# Substitutions in a nanobody designed against peptide deformylase

The target is bacterial peptide deformylase: MSLLNIRVYPDPILKEKIPESNIADEQLIKYFKIMPEIMYDNNGAGLAAPQIGIKERIITLDVGDGLLFMINPIIVEKSKEEETDEEGCLSVPGTYLDIIRSKSVTVEYYDEKLKKRSKKLKELAARAVQHEIDHLNGIIILDRVDRKTRLKAEMEYMDYIKKRY

The starting nanobody, numbered sequentially along its chain, is: EVQLQASGGGLVQAGGSLRLSCAASGSNFLITSWAWYRQSPGKERELVAKSTPRGTEYADSVKGRFTISNDAAKNTVDLQMNSLKPEDTAVYYCNANLAVFLARRRDGNNVWGQGTQVTVSS

The predicted pose of the binder on its target:
């Protein structure tokens, strides 16, 4: 399987804040088949719809505990405890940055059956869902570090991309 | 850096069993899939068994005899090999794919262990 349809920095879609998806649109369920397949084929622990050119507020994640599919995910509660750890991203290949996230979050969302759900996520799942929701808000890991760190990472990233093509 | 260490190989009579084990070590990683490959002298490395979020896959030559299983808490994968045949003689290699989200440096999201010899005598 190839990396078809993964949008990479500086693709403008990665900077867009995606509007709320219309849960009355039953066609949204088609992404339950499409997005996990792309995520797994690219060895992703998560994927947001804009990363494959789809302007819907839909994410998938699987951190080893099974697949989660979320439409219109909203973090309604964050722990005060935070953790810094290194993150990569399918849309910024070759780039790894230290990112601060809340250690746990509670997420409200609609699932693949269009049913409203609420779930408390911890540790890696909490980190992953915060990362994916950032994509829905036009935020990438480059936006989560100071300017000096970002400029260095961008220079290294441009070298990485140039060598690829 | 993530490293894979395979063990459990050896010499066994035809009809016997062996259990191979492979453990991942390193800091801050997530394995998305595991596989076992084998290579006999003069042949190309071939897939034996694979465990992914979508399920397990087996080479036709080992179906019903081999079972792949993994323990996410211990970051280990095992290959239970039953009803062994001389044709199963090979060096066995474990393989893991890492999640891009947590891959440090991404020296390939695909990590290989050192081989372990399995010899089946008649």
């Amino acid at each position: 399987m190839s990396l078809l349809n993964i949008r990479v920095y500086p693709d403008p879609i990665l900077k867009e804040k995606i509007p709320e998806s219309n849960i009355a649109d039953e066609q949204l369920i088609k992404y339950f088949k499409i997005m996990p397949e792309i995520m797994y084929d690219n060895n992703g622990a998560g994927l947001a719809a804009p990363q494959i050119g789809i302007k819907e507020r839909i994410i998938t994640l699987d951190v080893g505990d099974g697949l989660l599919f979320m439409i219109n995910p909203i973090i309604v509660e964050k722990s005060k405890e935070e953790e810094t750890d290194e993150e990569g991203c399918l849309s910024v290949p070759g780039t790894y940055l230290d990112i601060i996230r809340s250690k746990s979050v509670t997420v409200e969302y609609y699932d693949e059956k269009l049913k409203k759900r609420s779930k408390k996520l911890k540790e890696l799942a909490a980190r992953a869902v915060q990362h994916e929701i950032d994509h829905l808000n036009g935020i990438i890991i480059l936006d989560r570090v100071d300017r000096k760190t970002r400029l260095k990472a961008e220079m290294e990233y441009m070298d990485y991309i140039k060598k690829r093509y | 850096e993530v490293q894979l260490q395979a063990s459990g190989g050896g010499l066994v009579q035809a009809g016997g069993s062996l259990r191979l084990s492979c453990a991942a070590s390193g800091s801050n990683f997530l394995i998305t899939s595991w596989a076992w490959y084998r290579q006999s002298p003069g042949k190309e490395r071939e897939l034996v068994a694979k465990s992914t979020p979508r399920g397990t896959e087996y080479a036709d030559s080992v179906k019903g005899r081999f079972t792949i299983s993994n323990d996410a808490a211990k970051n280990t994968v095992d290959l239970q090999m039953n009803s062994l045949k001389p044709e199963d003689t090979a060096v066995y290699y474990c393989n893991a794919n890492l999640a891009v989200f947590l891959a440090r440096r991404r020296d390939g999201n695909n990590v290989w262990g050192q081989g372990t010899q399995v010899t089946v005598s008649s």

All structures and outcomes here come from computation, not from measurement.

## Variant 1: F101Y and L102M

Our calculations indicate that F101Y with L102M disfavors complex formation. In the starting CDR3, Phe101 sits among the target's Ala45, Glu87, Leu124, Arg127, Ala128 and His131, while Leu102 leans on target Leu124. The variant has no reliably modeled binding position. An added hydroxyl may crowd that pocket, though the methionine could also matter. The starting design remains the parent sequence.

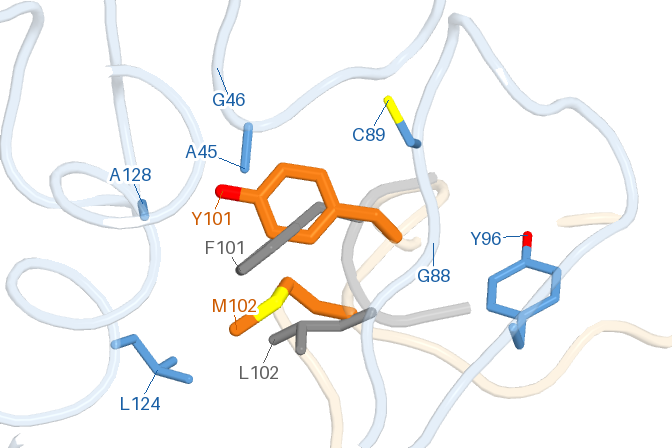
F101Y and L102M, with old side chains gray, new ones orange and target residues, including Ala45, Leu124 and Ala128, blue. Each close-up shows one of several predicted models, with close polar atoms joined by dashes; the description keeps to bonds found in a majority of the models.

## Variant 2: N97Q and L102F

The predicted effect of N97Q with L102F is favorable for binding. Both CDR3 positions keep their partners: Gln97 rests against target Asn43 and Phe102 against target Leu124. The longer amide may reach better, or the ring may cover more nonpolar surface, but the two effects cannot be separated. This becomes the parent sequence.

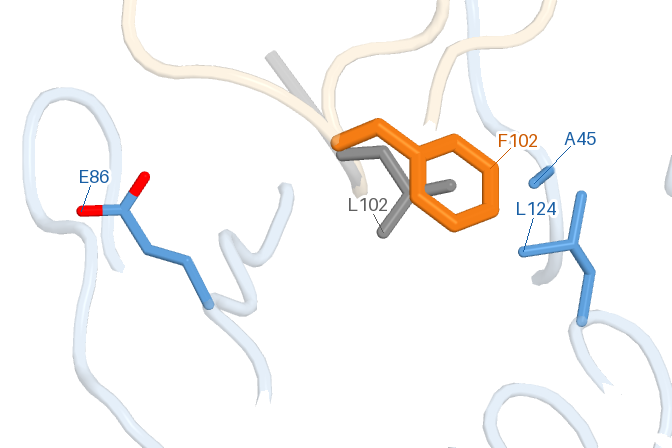
L102F beside target Ala45, Glu86 and Leu124.

## Variant 3: N28S and R104W

Carrying N28S and R104W, the nanobody is predicted to bind more weakly than the parent sequence. In the parent, CDR1 Asn28 hydrogen-bonds to target Asp85, and CDR3 Arg104 lies against target Tyr96. The variant cannot be placed with confidence. Serine may be too short, or tryptophan may suit this acidic neighborhood less well than arginine. Neither is kept.

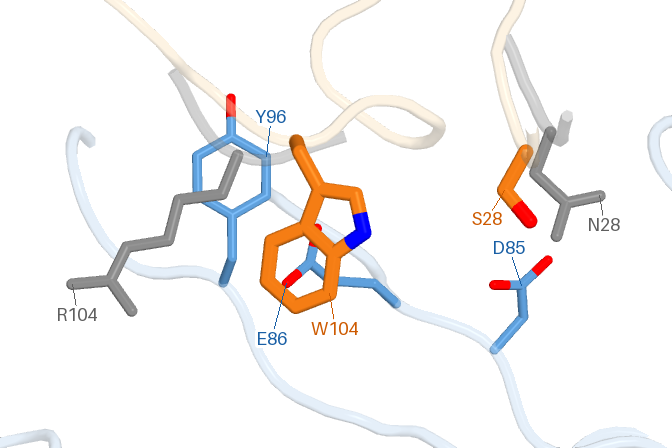
R104W and N28S with target Asp85, Glu86 and Tyr96.

## Variant 4: R54I and F102L

Relative to the parent sequence, R54I with F102L gives a much poorer predicted binder, and both are dropped. Arg54 in CDR2 forms salt bridges with target Glu37 and Asp41, which isoleucine cannot do. That is a plausible cause, but no dependable complex emerges, and F102L also removes the ring that lay against target Leu124.

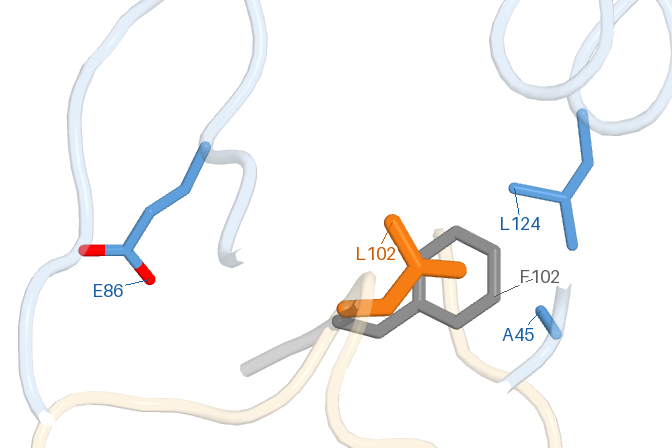
F102L near target Ala45, Glu86 and Leu124.

## Variant 5: F101W and F102W

The pair F101W and F102W underperforms the parent sequence in predicted binding. The binder's Phe101 is already surrounded by target Glu87, Arg127, Ala128 and His131, with its backbone bonded to that of Gly88, and binder Phe102 meets target Leu124. Two adjacent indoles may be too bulky, although the variant's geometry is too uncertain to show it. Both phenylalanines stay.

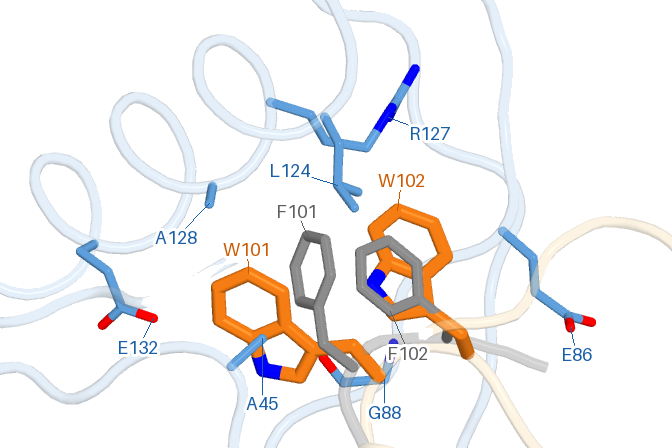
F101W and F102W among target Gly88, Leu124, Arg127 and Ala128.

## Variant 6: Q97R and R104F

Modeling suggests that, with Q97R and R104F, the binder loses a great deal of affinity. In the parent sequence, Gln97 touches target Asn43 and Arg104 touches target Tyr96; the variant finds no convincing arrangement and is set aside. The pair effectively moves a positive charge along CDR3, and either its arrival beside Asn43 or its removal from position 104 could be costly.

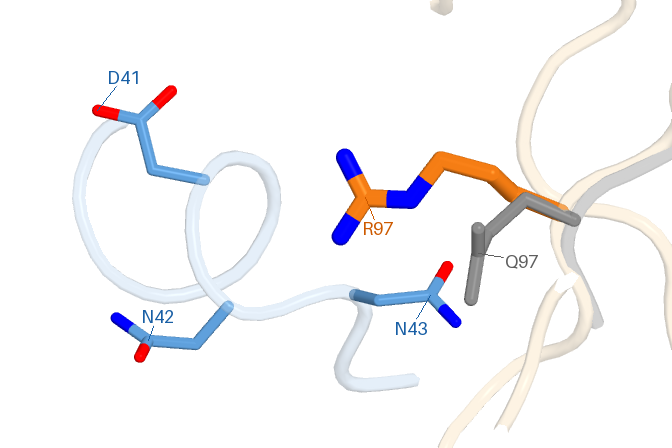
Q97R next to target Asp41, Asn42 and Asn43.

## Variant 7: L30H and F102Y

Our calculations indicate that L30H with F102Y strongly disfavors complex formation. The binder's Leu30, in CDR1, and Phe102 make hydrophobic contacts with target Val63 and Leu124, respectively. Both substitutions bring polar atoms to these patches, where burial could be expensive, but there is no trustworthy structure to distinguish them. The parent sequence stands.

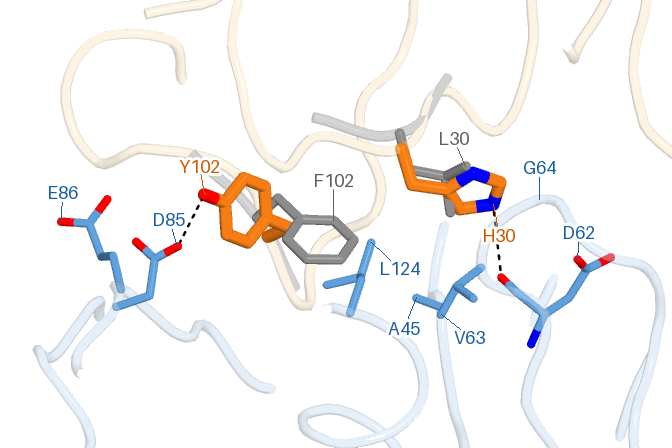
L30H and F102Y with target Val63, Asp85 and Leu124.

## Variant 8: L98F, A99S and R105S

The computed effect of L98F, A99S and R105S is neutral for binding. Within CDR3, Phe98 only grazes target Asn43, as leucine did. Ser99 turns alanine's faint contacts into hydrogen bonds with the backbone of target Asn43 and Ala45, while Ser105 gives up arginine's marginal contact with target Tyr96. The new bonds may merely repay the cost of desolvating a hydroxyl. None of the three is carried forward.

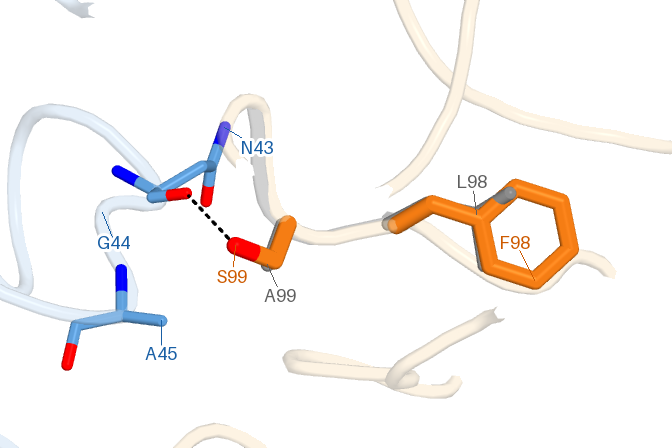
A99S and L98F along target Asn43, Gly44 and Ala45.

## Variant 9: A99V and A103V

Carrying A99V and A103V, the nanobody is expected to bind far more weakly than the parent sequence. Its Ala99 brushes target Asn43 and Ala45, and its Ala103 brushes target Tyr96. With valines, no clear binding mode appears. Light contact need not mean spare room: a branched side chain could clash or distort CDR3. The alanines are retained.

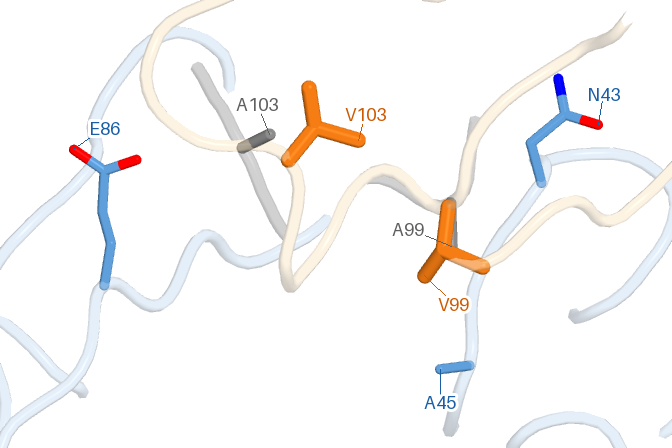
A103V and A99V near target Asn43, Ala45 and Glu86.

## Variant 10: N28S and F102Y

Relative to the parent sequence, N28S with F102Y makes an equivalent predicted binder and is not adopted. Ser28 loses asparagine's hydrogen bond to target Asp85, but Tyr102 supplies one while staying against target Leu124. The binder's Leu30 and Phe101 also gain contact with Leu124.

This points toward R104W and L30H as the liabilities in variants 3 and 7, with the caveat that the two substitutions here may compensate for each other.

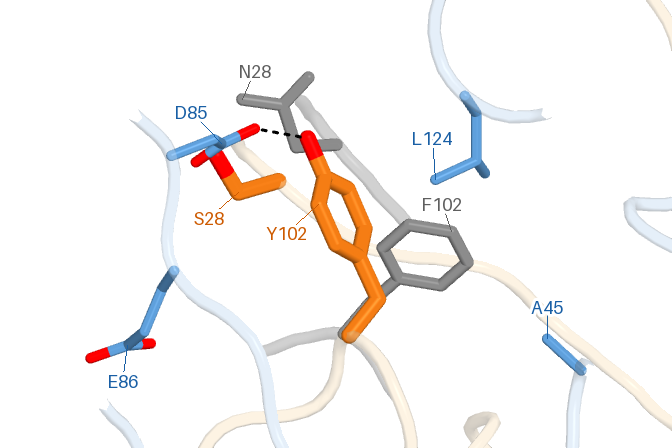
F102Y and N28S with target Asp85, Glu86 and Leu124.

## Variant 11: V100I and F102S

In predicted binding, V100I with F102S falls short of the parent sequence, which is kept. In CDR3, Ile100 preserves valine's backbone hydrogen bond to target Asn43 and its packing against Asn43 and Leu90, adding Cys89 but losing a bond to Tyr96. Binder Ser102 leaves target Leu124 and finds no stable partner. Losing the ring is a likely cost, and new contacts from the binder's Leu98, Phe101 and Ala103 do not rescue the variant.

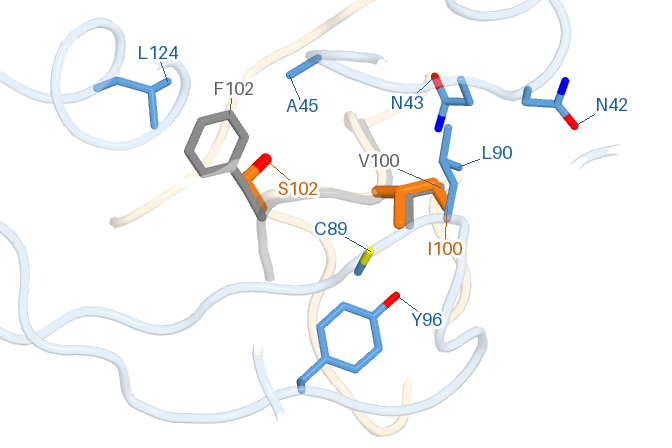
V100I and F102S with target Asn43, Cys89, Leu90 and Leu124.

## Variant 12: L30N, P53G and F102V

Modeling suggests a large loss of affinity upon L30N, P53G and F102V. In the parent sequence, Leu30, CDR2 Pro53 and Phe102 rest on target Val63, Tyr40 and Leu124, respectively. All three substitutions remove nonpolar surface, and glycine may loosen CDR2 as well. Without a credible model of the complex the loss cannot be apportioned, and all three are discarded.

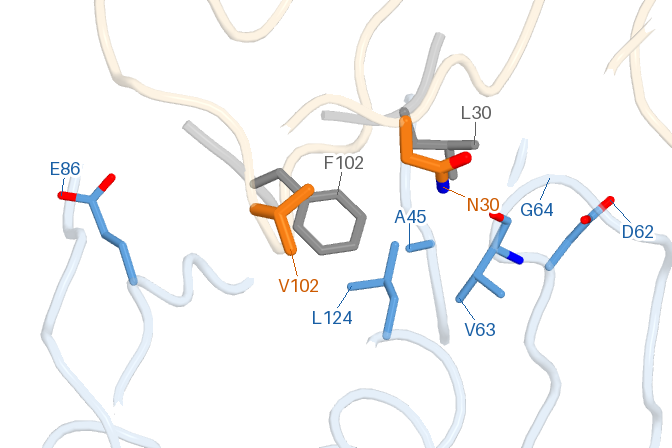
L30N and F102V near target Ala45, Val63 and Leu124.

## Variant 13: V100T and R104L

Our calculations indicate that V100T with R104L disfavors complex formation. The binder's Val100 lies against target Asn43 and Leu90, and its Arg104 against target Tyr96; where their replacements sit is unresolved. Threonine would put a hydroxyl in place of a methyl near Leu90, while leucine removes a positive charge, and either could hurt. The parent sequence is unchanged.

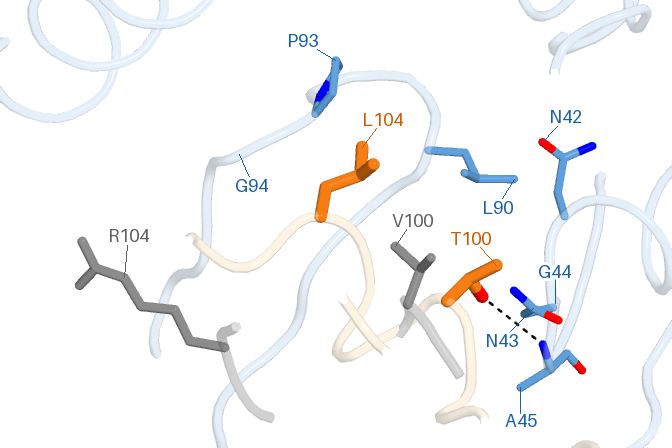
V100T and R104L with target Asn43, Leu90 and Pro93.

## Variant 14: A99Y, F102I and A103V

The predicted effect of A99Y, F102I and A103V is very unfavorable for binding. The set enlarges the two CDR3 alanines that skim target Asn43, Ala45 and Tyr96, and replaces the ring against target Leu124. It yields no well-defined complex and is dropped. Crowding would fit both this result and variant 9, but since both contain A103V, position 99 cannot be judged separately.

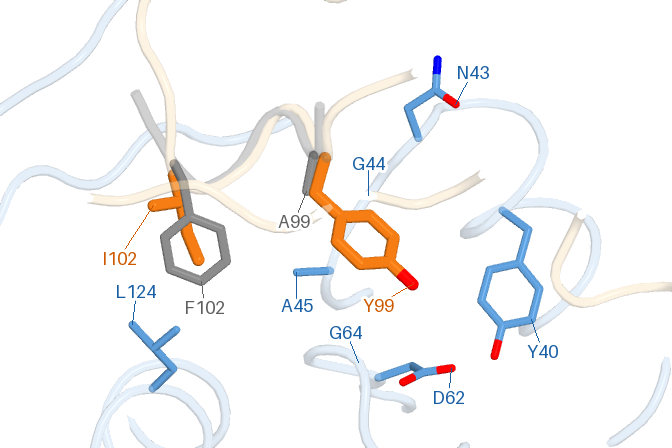
A99Y and F102I with target Tyr40, Asn43, Ala45 and Leu124.

## Variant 15: N28Y and L98E

Carrying N28Y and L98E, the nanobody is predicted to bind about as well as the parent sequence. Its Tyr28 still touches target Asp85 but hydrogen-bonds to the backbone of Glu86 instead. Binder Glu98, like leucine, scarcely reaches target Asn43. Elsewhere, binder Arg54 loses its salt bridge to target Glu37, so gains and losses may cancel. Neither substitution is taken up.

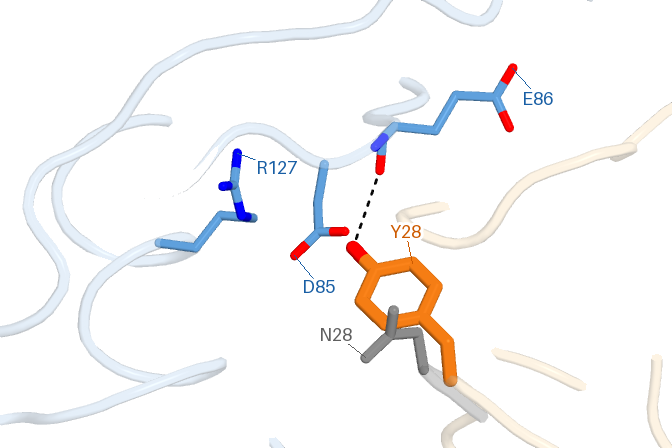
N28Y beside target Asp85, Glu86 and Arg127.

## Variant 16: T32N, L98I and D107S

Relative to the parent sequence, T32N, L98I and D107S make a better predicted binder. In CDR1, Asn32 keeps threonine's hydrogen bond and packing with target Asn43 and adds a bond to the backbone of Tyr40. Binder position 98 remains marginal, and position 107 has no lasting target contact before or after.

CDR3 also adjusts: Arg104 regains the salt bridge to target Asp85 that it had in the starting design, Arg105 bonds to the backbone of target Tyr96, and Val100 trades its bond to Tyr96 for contact with target Cys89. Removing a negative charge may help against this acidic site, though no substitution is tested alone. All three enter the parent sequence.

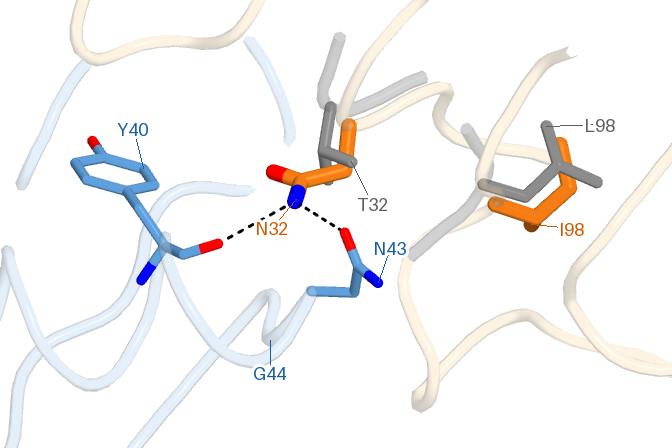
T32N and L98I near target Tyr40, Asn43 and Gly44.

## Variant 17: F101L and R104K

The pair F101L and R104K far outperforms the parent sequence in predicted binding, and both are kept. Leu101 retains the backbone bond to target Gly88 and the packing against Glu87, Ala128 and His131, while exchanging Arg127 for Ala45. Lys104 keeps arginine's salt bridge to target Asp85 and its contact with Glu86. Binder Phe102 now reaches target Arg127, and binder Asn28 bonds to target Glu83. Smaller side chains may let the loops settle more closely, but these modest changes do not fully explain so large a gain.

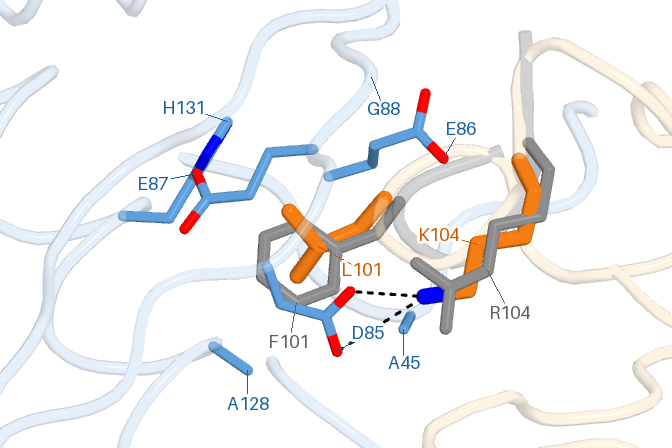
F101L and R104K among target Ala45, Asp85, Glu87, Gly88 and His131.

## What the predictions favor

Variant 17 is the best design, with a confidently modeled interface and far better predicted binding than the start. It carries T32N, N97Q, L98I, F101L, L102F, R104K and D107S.

Its sequence is: EVQLQASGGGLVQAGGSLRLSCAASGSNFLINSWAWYRQSPGKERELVAKSTPRGTEYADSVKGRFTISNDAAKNTVDLQMNSLKPEDTAVYYCNAQIAVLFAKRRSGNNVWGQGTQVTVSS

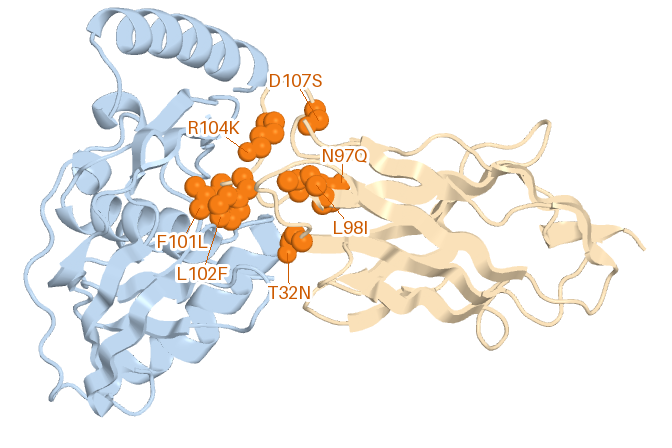
The whole final complex, with the target pale blue, the binder pale orange and side chains that differ from the start as orange spheres.

The predictions favor a hydrophobic stretch at binder positions 100 to 102, held by backbone hydrogen bonds to target Asn43 and Gly88. Valine suits position 100, against target Cys89 and Leu90. Leucine at 101, tested only together with Lys104, fits the target pocket around Ala45, Ala128 and His131. An aromatic ring at 102 covers target Leu124, with phenylalanine in the best design and tyrosine tolerated in one pairing.

Around this core, they favor positive charges facing the target's carboxylates: Arg54 opposite Glu37 and Asp41, and Lys104 opposite Asp85. The binder's Leu30 and Pro53 provide nonpolar packing on target Val63 and Tyr40, and its Asn32 hydrogen-bonds to target Asn43. Binder Asn28 and Arg105 add further hydrogen bonds, though these positions, like 98, appear more forgiving.

The predictions disfavor variants that enlarge the ring at 101, put a small residue at 102, introduce polarity at 30 or 100, replace the charge at 54 or 104 with a hydrophobic group, place arginine at 97, or enlarge Ala99 and Ala103 together. Each of these came with other substitutions, so the individual preferences remain inferences.